The target is deoxyribose-phosphate aldolase from Corynebacterium: MTWLMALHPGVTDEQIRARMEQAAQEGAAAVVIPPHKLHLVQHASVPVLSTAGWPSGNHAPLIKASEARLAVQTGAEGVLAMLDQAGDESHFFSEVALLTEAVPEPAGLWIVLGPDSDPAQHEARAEQARAMGVRGVISAAAARGCGRLYPDRVEI

The starting design is a 64-residue minibinder: HNFGMSAEMFEAIKKAADTNKNLKEFLKHYLRLIKEGSDEAELEAWERVLPRMLYKELQRRAAQ

A model of the two together, with the target as the first chain:
């Protein structure tokens, strides 16, 4: 499964339209675009996702939740949220709880989870996010590409 | 009432948390936020998240 992304700083309307055409030609599962550009793609045949807190993850949790809510209200089928990449457990719980409430079903929430020196603790946080209703967890390494994302681990 | 969920719902969540590690951690976090006087928006989010998690847990138990 592949998502195409049009998230680089200064992305133009024409670049977003080109990504949408590319997604249709390649059979990509979705295109991820900035929330302020969702008006360009409201009749798209390819699923459209948007972002919250992209790319730094340094936004306040309530601001990320507000950005995600607005994206869903503007027609995004899901939101890719950049979490605080160095947040402690309490901050992680706060971000995910607020984001899951901002992105109600049938829309999907995916999160970019920061790296952890302990792989078991990283997986425990990913499991906790799924338990709260997150549809998918993406590693920071997988998210750093500016053109393509392989969201993998589709639930069965 | 400002506790945001019924006493019945809260007791059901507490009971389910005895055997669900994630629900236990989230309930502990919620109770800490209440005690420390936390952000109302986050508290309201948890008051929707915790019942949703209880429902999922009960479905899982019924499928066993």
């Amino acid at each position: 499964m592949t998502w195409l992304m049009a998230l680089h700083p200064g992305v133009t309307d024409e670049q977003i339209r080109a990504r949408m055409e590319q997604a249709a030609q390649e059979g990509a599962a979705a295109v991820v675009i900035p929330p302020h550009k969702l008006h360009l793609v409201q009749h798209a045949s390819v699923p459209v996702l948007s972002t919250a807190g992209w790319p730094s993850g340094n936004h306040a949790p309530l601001i990320k939740a507000s950005e995600a809510r607005l994206a869903v209200q503007t027609g995004a089928e899901g939101v890719l949220a950049m979490l605080d990449q160095a947040g402690d457990e309490s901050h992680f719980f706060s971000e995910v709880a607020l984001l899951t409430e901002a992105v109600p079903e049938p829309a999907g929430l995916w999160i970019v989870l920061g790296p952890d020196s302990d792989p078991a603790q990283h997986e425990a946080r990913a499991e906790q996010a799924r338990a709260m209703g997150v549809r998918g967890v993406i590693s920071a390494a997988a998210a750093r590409g500016c053109g393509r994302l392989y969201p993998d681990r589709v639930e069965i | 009432h400002n506790f945001g969920m019924s006493a019945e719902m809260f007791e059901a969540i507490k009971k389910a948390a005895d055997t669900n590690k994630n629900l236990k951690e989230f309930l502990k976090h919620y109770l800490r936020l209440i005690k420390e006087g936390s952000d109302e928006a986050e508290l309201e989010a948890w008051e929707r998240v915790l019942p949703r998690m209880l429902y999922k847990e009960l479905q899982r138990r019924a499928a066993q």

The site is mostly helical. Target residues F93, A97, L98, A131 and M132 form a nonpolar surface, with L62 at one end. Around it lie polar S90, S94, T100 and Q128 and acidic E89 and E101. The binder meets this surface with helices 2 and 3.

All structures and binding outcomes here are computed rather than measured. Each mutant is compared with the reference, the best design so far, which is initially the starting design.

## Mutant 1: E25D+R48E+V49L

On binder helix 2, E25 lies against target F93, near the like charge of E89. On helix 3, R48 contacts target E101, while V49 grazes A97, T100, E101 and M132. With these changes, the complex is predicted to form far less readily. No reliable pose emerges. Repulsion between the new E48 and target E101 is plausible, but the changes cannot be judged separately.

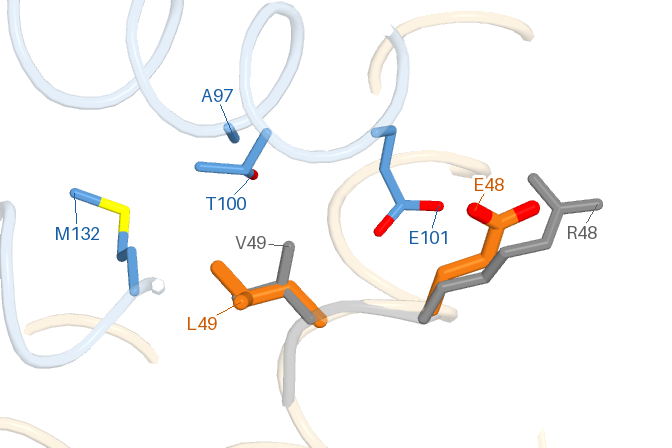
V49L+R48E laid onto the reference pose, with old side chains gray, new ones orange, and target A97, T100, E101 and M132 blue. Throughout, dashed lines are the polar contacts of just the one model drawn; the description keeps to bonds found in a majority of the models.

## Mutant 2: A45I+M53L

Both positions are on binder helix 3, where A45 meets target A97, L98 and E101, and M53 meets A131. The predicted verdict is roughly neutral for binding, and the reference stays. I45 keeps target A97 and L98, L53 moves to M132, and binder R52 gains a hydrogen bond to target T100. Losses elsewhere, including binder N22 against target Q128, may offset the gains.

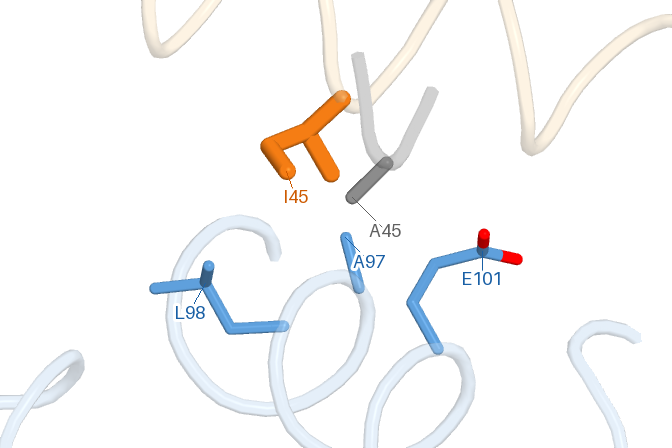
A45I beside target A97, L98 and E101.

## Mutant 3: N22K+F26M+A45Q

On binder helix 2, N22 rests on target Q128, and F26 on F93, Q128 and M132. Binder A45 faces target A97, L98 and E101. Predicted affinity falls far below that of the reference. The binder cannot be placed with confidence. Losing the aromatic ring or putting a polar amide against nonpolar residues could each contribute.

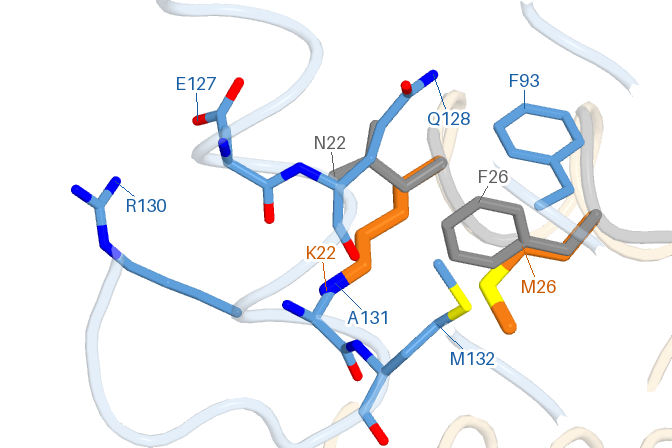
N22K+F26M laid onto the reference pose, near target F93, Q128, A131 and M132.

## Mutant 4: F26L

The ring of binder F26 sits among target F93, Q128 and M132. Upon F26L, the modelled complex forms far less readily. There is no dependable pose, and here a single change is responsible. In the starting design, the smaller leucine probably cannot supply the packing that the ring provides.

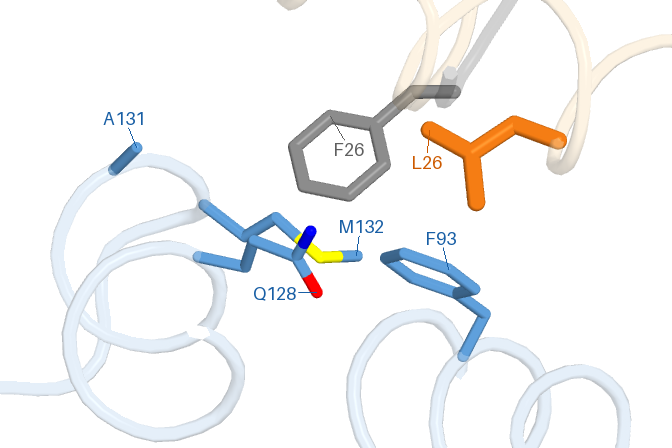
F26L with target F93, Q128, A131 and M132.

## Mutant 5: E25P+F26L+E42K

Binder E25 and F26 both contact target F93, while E42 on helix 3 hydrogen-bonds to target S94 and leans on L98. The combination is predicted to destabilize binding. The pose shifts: L26 meets target F93 and M132, K42 touches S94 without the hydrogen bond, and P25 only brushes Q128. Binder H29 also loses target S90. Thinner packing may explain the decline, though the contacts do not explain why it is milder than with F26L alone.

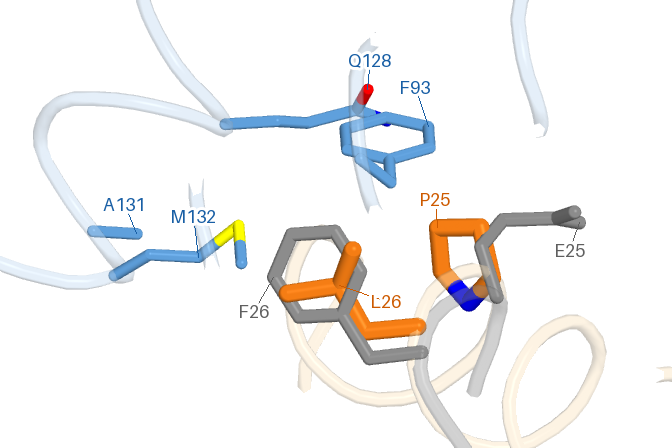
E25P+F26L near target F93, Q128, A131 and M132.

## Mutant 6: E42F+A45V+R52K

Binder E42 and A45 cover the target helix around S94, A97 and L98. Binder R52 forms a salt bridge with target E101 and a hydrogen bond to the M132 backbone. Computed affinity drops sharply relative to the reference. The pose is uncertain. Added bulk may crowd the helices, and lysine, though still positive, lacks arginine's reach and hydrogen-bonding geometry.

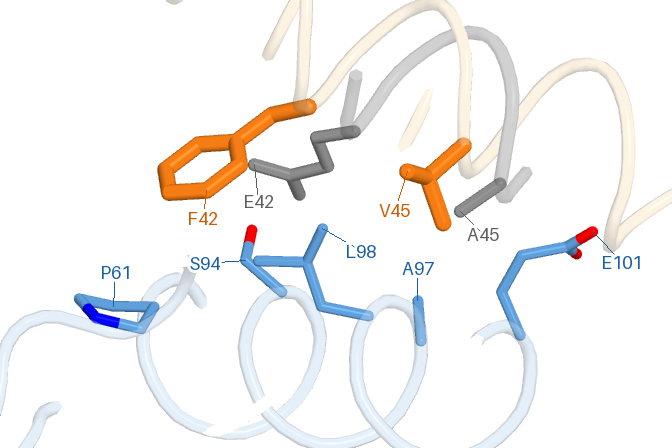
E42F+A45V facing target S94, A97, L98 and E101.

## Mutant 7: E42L+R48A

Binder E42 contacts target S94 and L98, and binder R48 lies along target E101. After these changes, the complex is expected to form much less readily. No trustworthy pose is available to explain why. Both changes remove a charged side chain, but neither is tested alone.

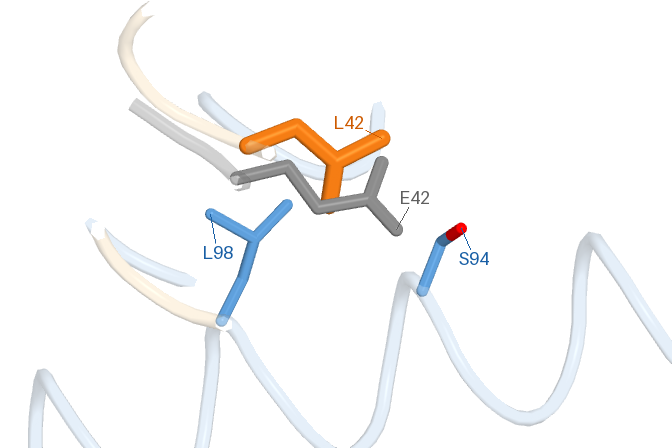
E42L beside target S94 and L98.

## Mutant 8: E42V+W46Y

Binder E42 hydrogen-bonds to target S94. One turn along helix 3, W46 lies across target F93, A97 and M132. The predicted verdict is stabilizing for binding, and this mutant becomes the reference.

Y46 keeps target F93 and A97 and hydrogen-bonds to the side chain and backbone of S94, while V42 only skims S94 and L98. Binder N22 gains a backbone hydrogen bond to target Q128, and R52 loses its bond to the target M132 backbone. Smaller side chains may let the helices settle more comfortably, though neither change can take sole credit.

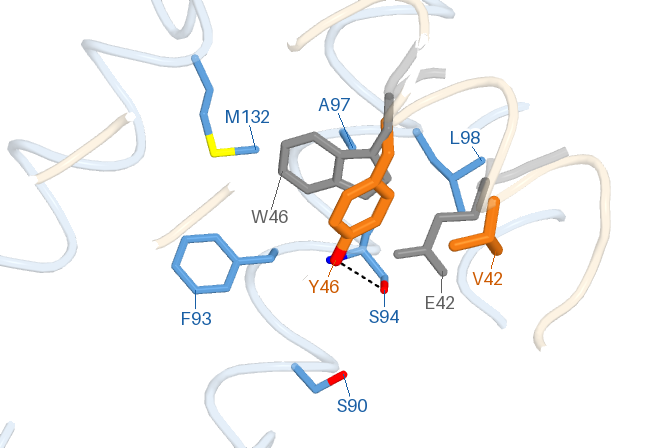
E42V+W46Y with target F93, S94, A97, L98 and M132.

## Mutant 9: Y46V

Binder Y46 contacts target F93, S94 and A97, with hydrogen bonding to S94. With valine there, predicted affinity rises above that of the reference, and Y46V is carried forward.

V46 itself makes only glancing contact with target A97, but its neighbours gain. Binder H29 now hydrogen-bonds to target S94, V42 settles against that same serine, and A45 regains target E101. A small residue at 46 probably leaves room for these contacts. The tyrosine's hydrogen bonding, attractive as it looks, is dispensable in the prediction.

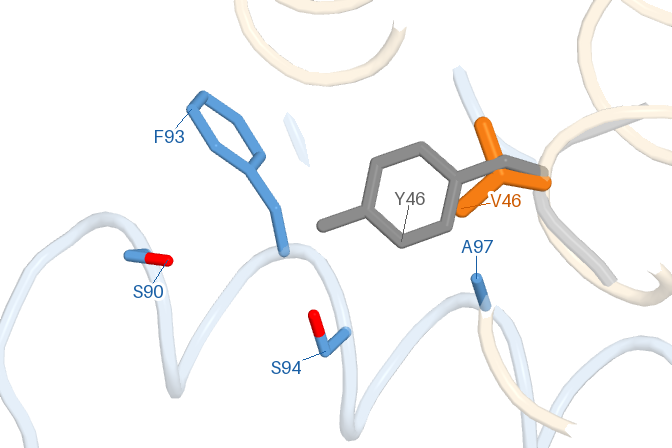
Y46V near target S90, F93, S94 and A97.

## Mutant 10: R32L+R48K+V49H

Binder R32 on helix 2 just reaches target S90, and R48 contacts target E101. Binder V49 now sits against target A97, E101 and M132. The modelled complex forms far less readily with these changes. No pose is convincing. A larger, polar histidine in the space occupied by valine is a reasonable suspect, although the other changes may contribute.

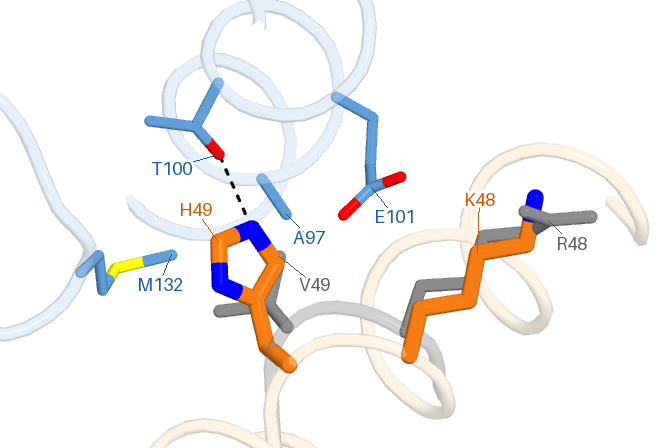
R48K+V49H beside target A97, T100, E101 and M132.

## Mutant 11: N22P+F26L+E40P

Binder N22 touches target Q128 and A131, with a backbone hydrogen bond to Q128, and F26 contacts target F93 and M132. Binder E40, at the start of helix 3, has no lasting target contact. The set is predicted to stabilize binding and becomes the reference.

P22 keeps the backbone bond and target A131, L26 keeps F93 and M132, and P40 stays off the interface. Binder E25 gains contact with target F93, while A45 loses target E101. The prolines may help by restricting the backbone near the helix starts. Since F26L alone is strongly unfavorable in the starting design, its acceptance here probably depends on the prolines or on the earlier changes at 42 and 46.

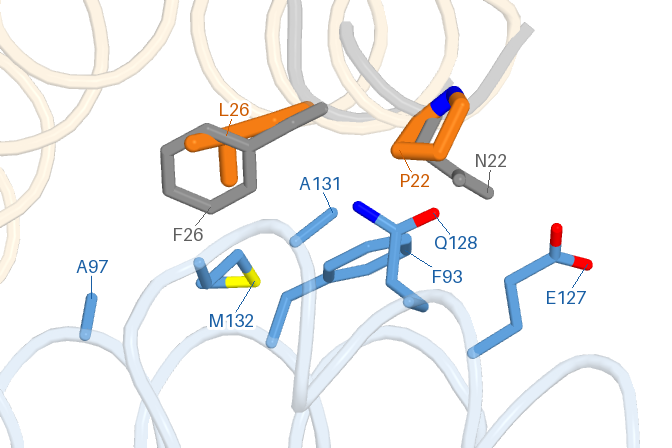
N22P+F26L with target F93, Q128, A131 and M132.

## Mutant 12: E25D+L26F+A45D

Binder E25 lies on target F93 near E89, L26 meets F93 and M132, and A45 meets A97 and L98. Expected affinity is much lower than for the reference. F26 reaches target F93, A97 and M132, but D25 hardly touches the target. D45 comes close to the like charge of target E101, and binder V42 loses target S94 and L98. Repulsion and the cost of burying a carboxylate at 45 are likely contributors.

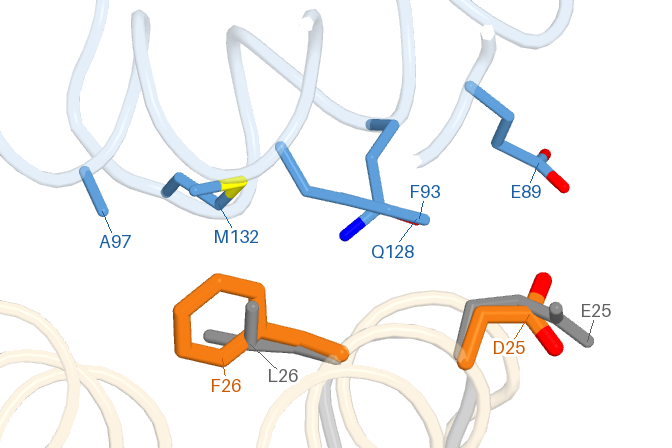
E25D+L26F near target E89, F93, A97, Q128 and M132.

## Mutant 13: E25P+A45H

Binder E25 rests on target F93, and the methyl group of A45 fits against target A97 and L98. Upon these changes, the complex is predicted to form far less readily. The binder has no reliable placement. Proline may disturb helix 2, and histidine may be too bulky or polar for position 45.

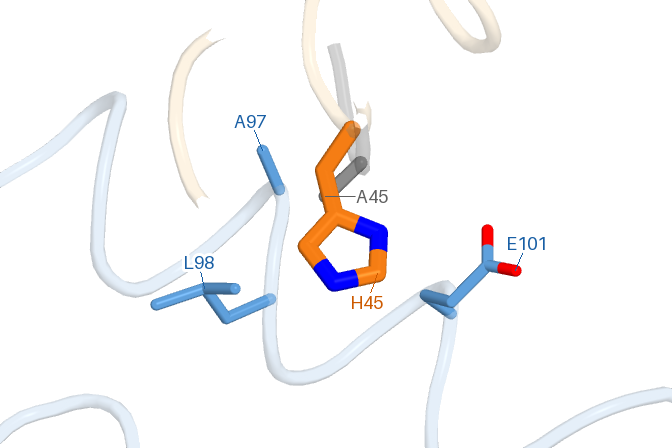
A45H facing target A97, L98 and E101.

## Mutant 14: E25F+R52N

Binder E25 sits by target F93 and E89, while R52 hydrogen-bonds to target T100 and forms a salt bridge with E101. The computed verdict is destabilizing for binding. F25 keeps target F93, but the shorter N52 makes no persistent contact. Binder R48 takes up a salt bridge with target E101, as V49 loses contact with it. This exchange probably fails to make up for R52, though E25F may share the cost.

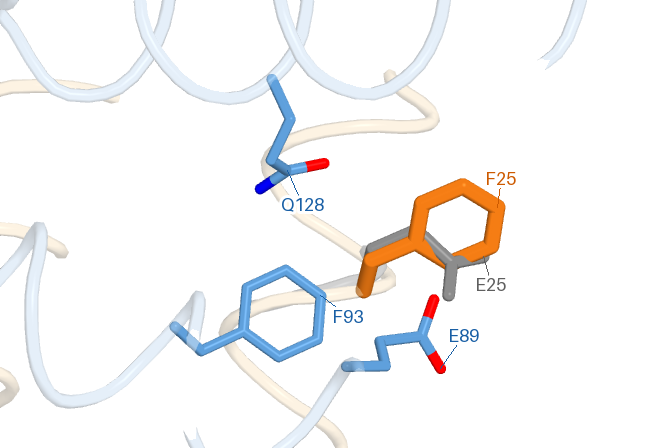
E25F with target E89, F93 and Q128.

## Mutant 15: E25R+R48G

Binder E25 holds a negative charge near target E89, and R48 lies against target E101. Predicted affinity roughly matches that of the reference, which stays. R25 contacts target F93 and Q128, G48 scarcely reaches E101, and binder H29 loses its hydrogen bond to target S94. A long side chain at 48 appears unnecessary in this setting.

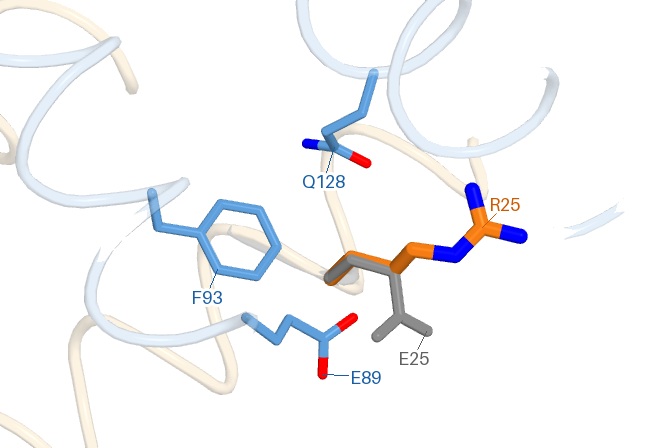
E25R beside target E89, F93 and Q128.

## Mutant 16: E25R

Only binder E25, next to target F93 and E89, changes here. The modelled complex forms about as readily, so E25 is retained. R25 again contacts target F93 and Q128, and binder H29 again loses its bond to target S94. That loss may cancel any benefit from relieving the charge repulsion. Comparison with mutant 15 suggests that R48G costs little alongside E25R.

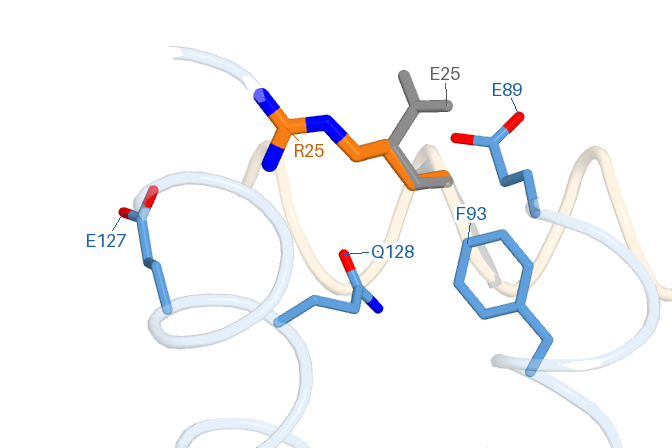
E25R with target E89, F93, E127 and Q128.

## Mutant 17: D39N+R48M+R52Y

Binder D39, in the loop before helix 3, grazes target L62. Binder R48 contacts target E101, and R52 bonds to T100 and E101. The changes are predicted to destabilize binding severely. No pose can be trusted. Removing both arginines leaves target E101 without either positive partner, which may be why this mutant fares worse than mutant 14.

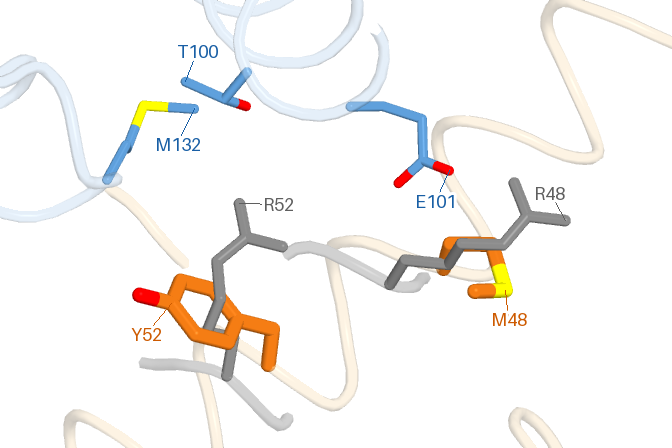
R48M+R52Y near target T100, E101 and M132.

## Mutant 18: A41E+A45D+R48L

Along binder helix 3, A41 touches target L62, A45 touches A97 and L98, and R48 touches E101. Computed affinity falls far below that of the reference. E41 and L48 keep the same partners, while D45 leaves target A97 and lies against L98 and E101. Adding acids and removing a positive charge probably suits this nonpolar and acidic surface poorly, consistent with mutant 12.

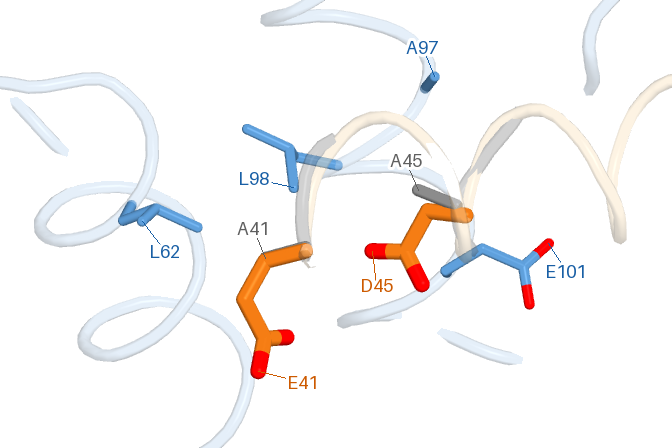
A41E+A45D with target L62, A97, L98 and E101.

## The resulting design

The best design overall is mutant 11: HNFGMSAEMFEAIKKAADTNKPLKELLKHYLRLIKEGSDPAVLEAVERVLPRMLYKELQRRAAQ

It carries N22P+F26L+E40P+E42V+W46V relative to the start. Its predicted binding is far better than that of the starting design, and its interface is modelled with confidence.

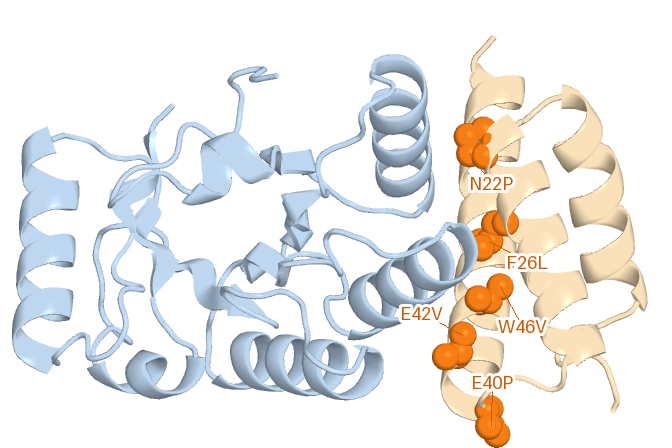
The whole final complex, with the target pale blue, the binder pale orange, and side chains that differ from the start as orange spheres.

## What the target wants

The predictions favor compact nonpolar side chains along binder helix 3: A41 against target L62, V42 against S94 and L98, A45 against A97 and L98, and V49 against A97, E101 and M132. Binder M53 extends this surface over target A131 and M132. At 46, valine outperforms tyrosine in a direct comparison, apparently by letting binder H29 and V42 engage target S94.

On helix 2, the favored arrangement has P22 making a backbone hydrogen bond to target Q128, H29 lying on S90 and F93 while bonding to S94, and a hydrophobic residue at 26 covering F93 and M132. The choice at 26 depends on its surroundings, with phenylalanine much preferred at the start and leucine accommodated in the final design. At the polar edge, the predictions favor arginine at binder 52, reaching target T100 and E101, although its replacements all come with other changes. Position 25 accepts glutamate or arginine, and 48 can lose its side chain in at least one setting.

The predictions argue against acids facing target E101, against removing both nearby arginines, and against polar residues at binder 45 or 49. These cautions come from combined changes. Size alone is not the rule at 45, since isoleucine is tolerated there alongside M53L.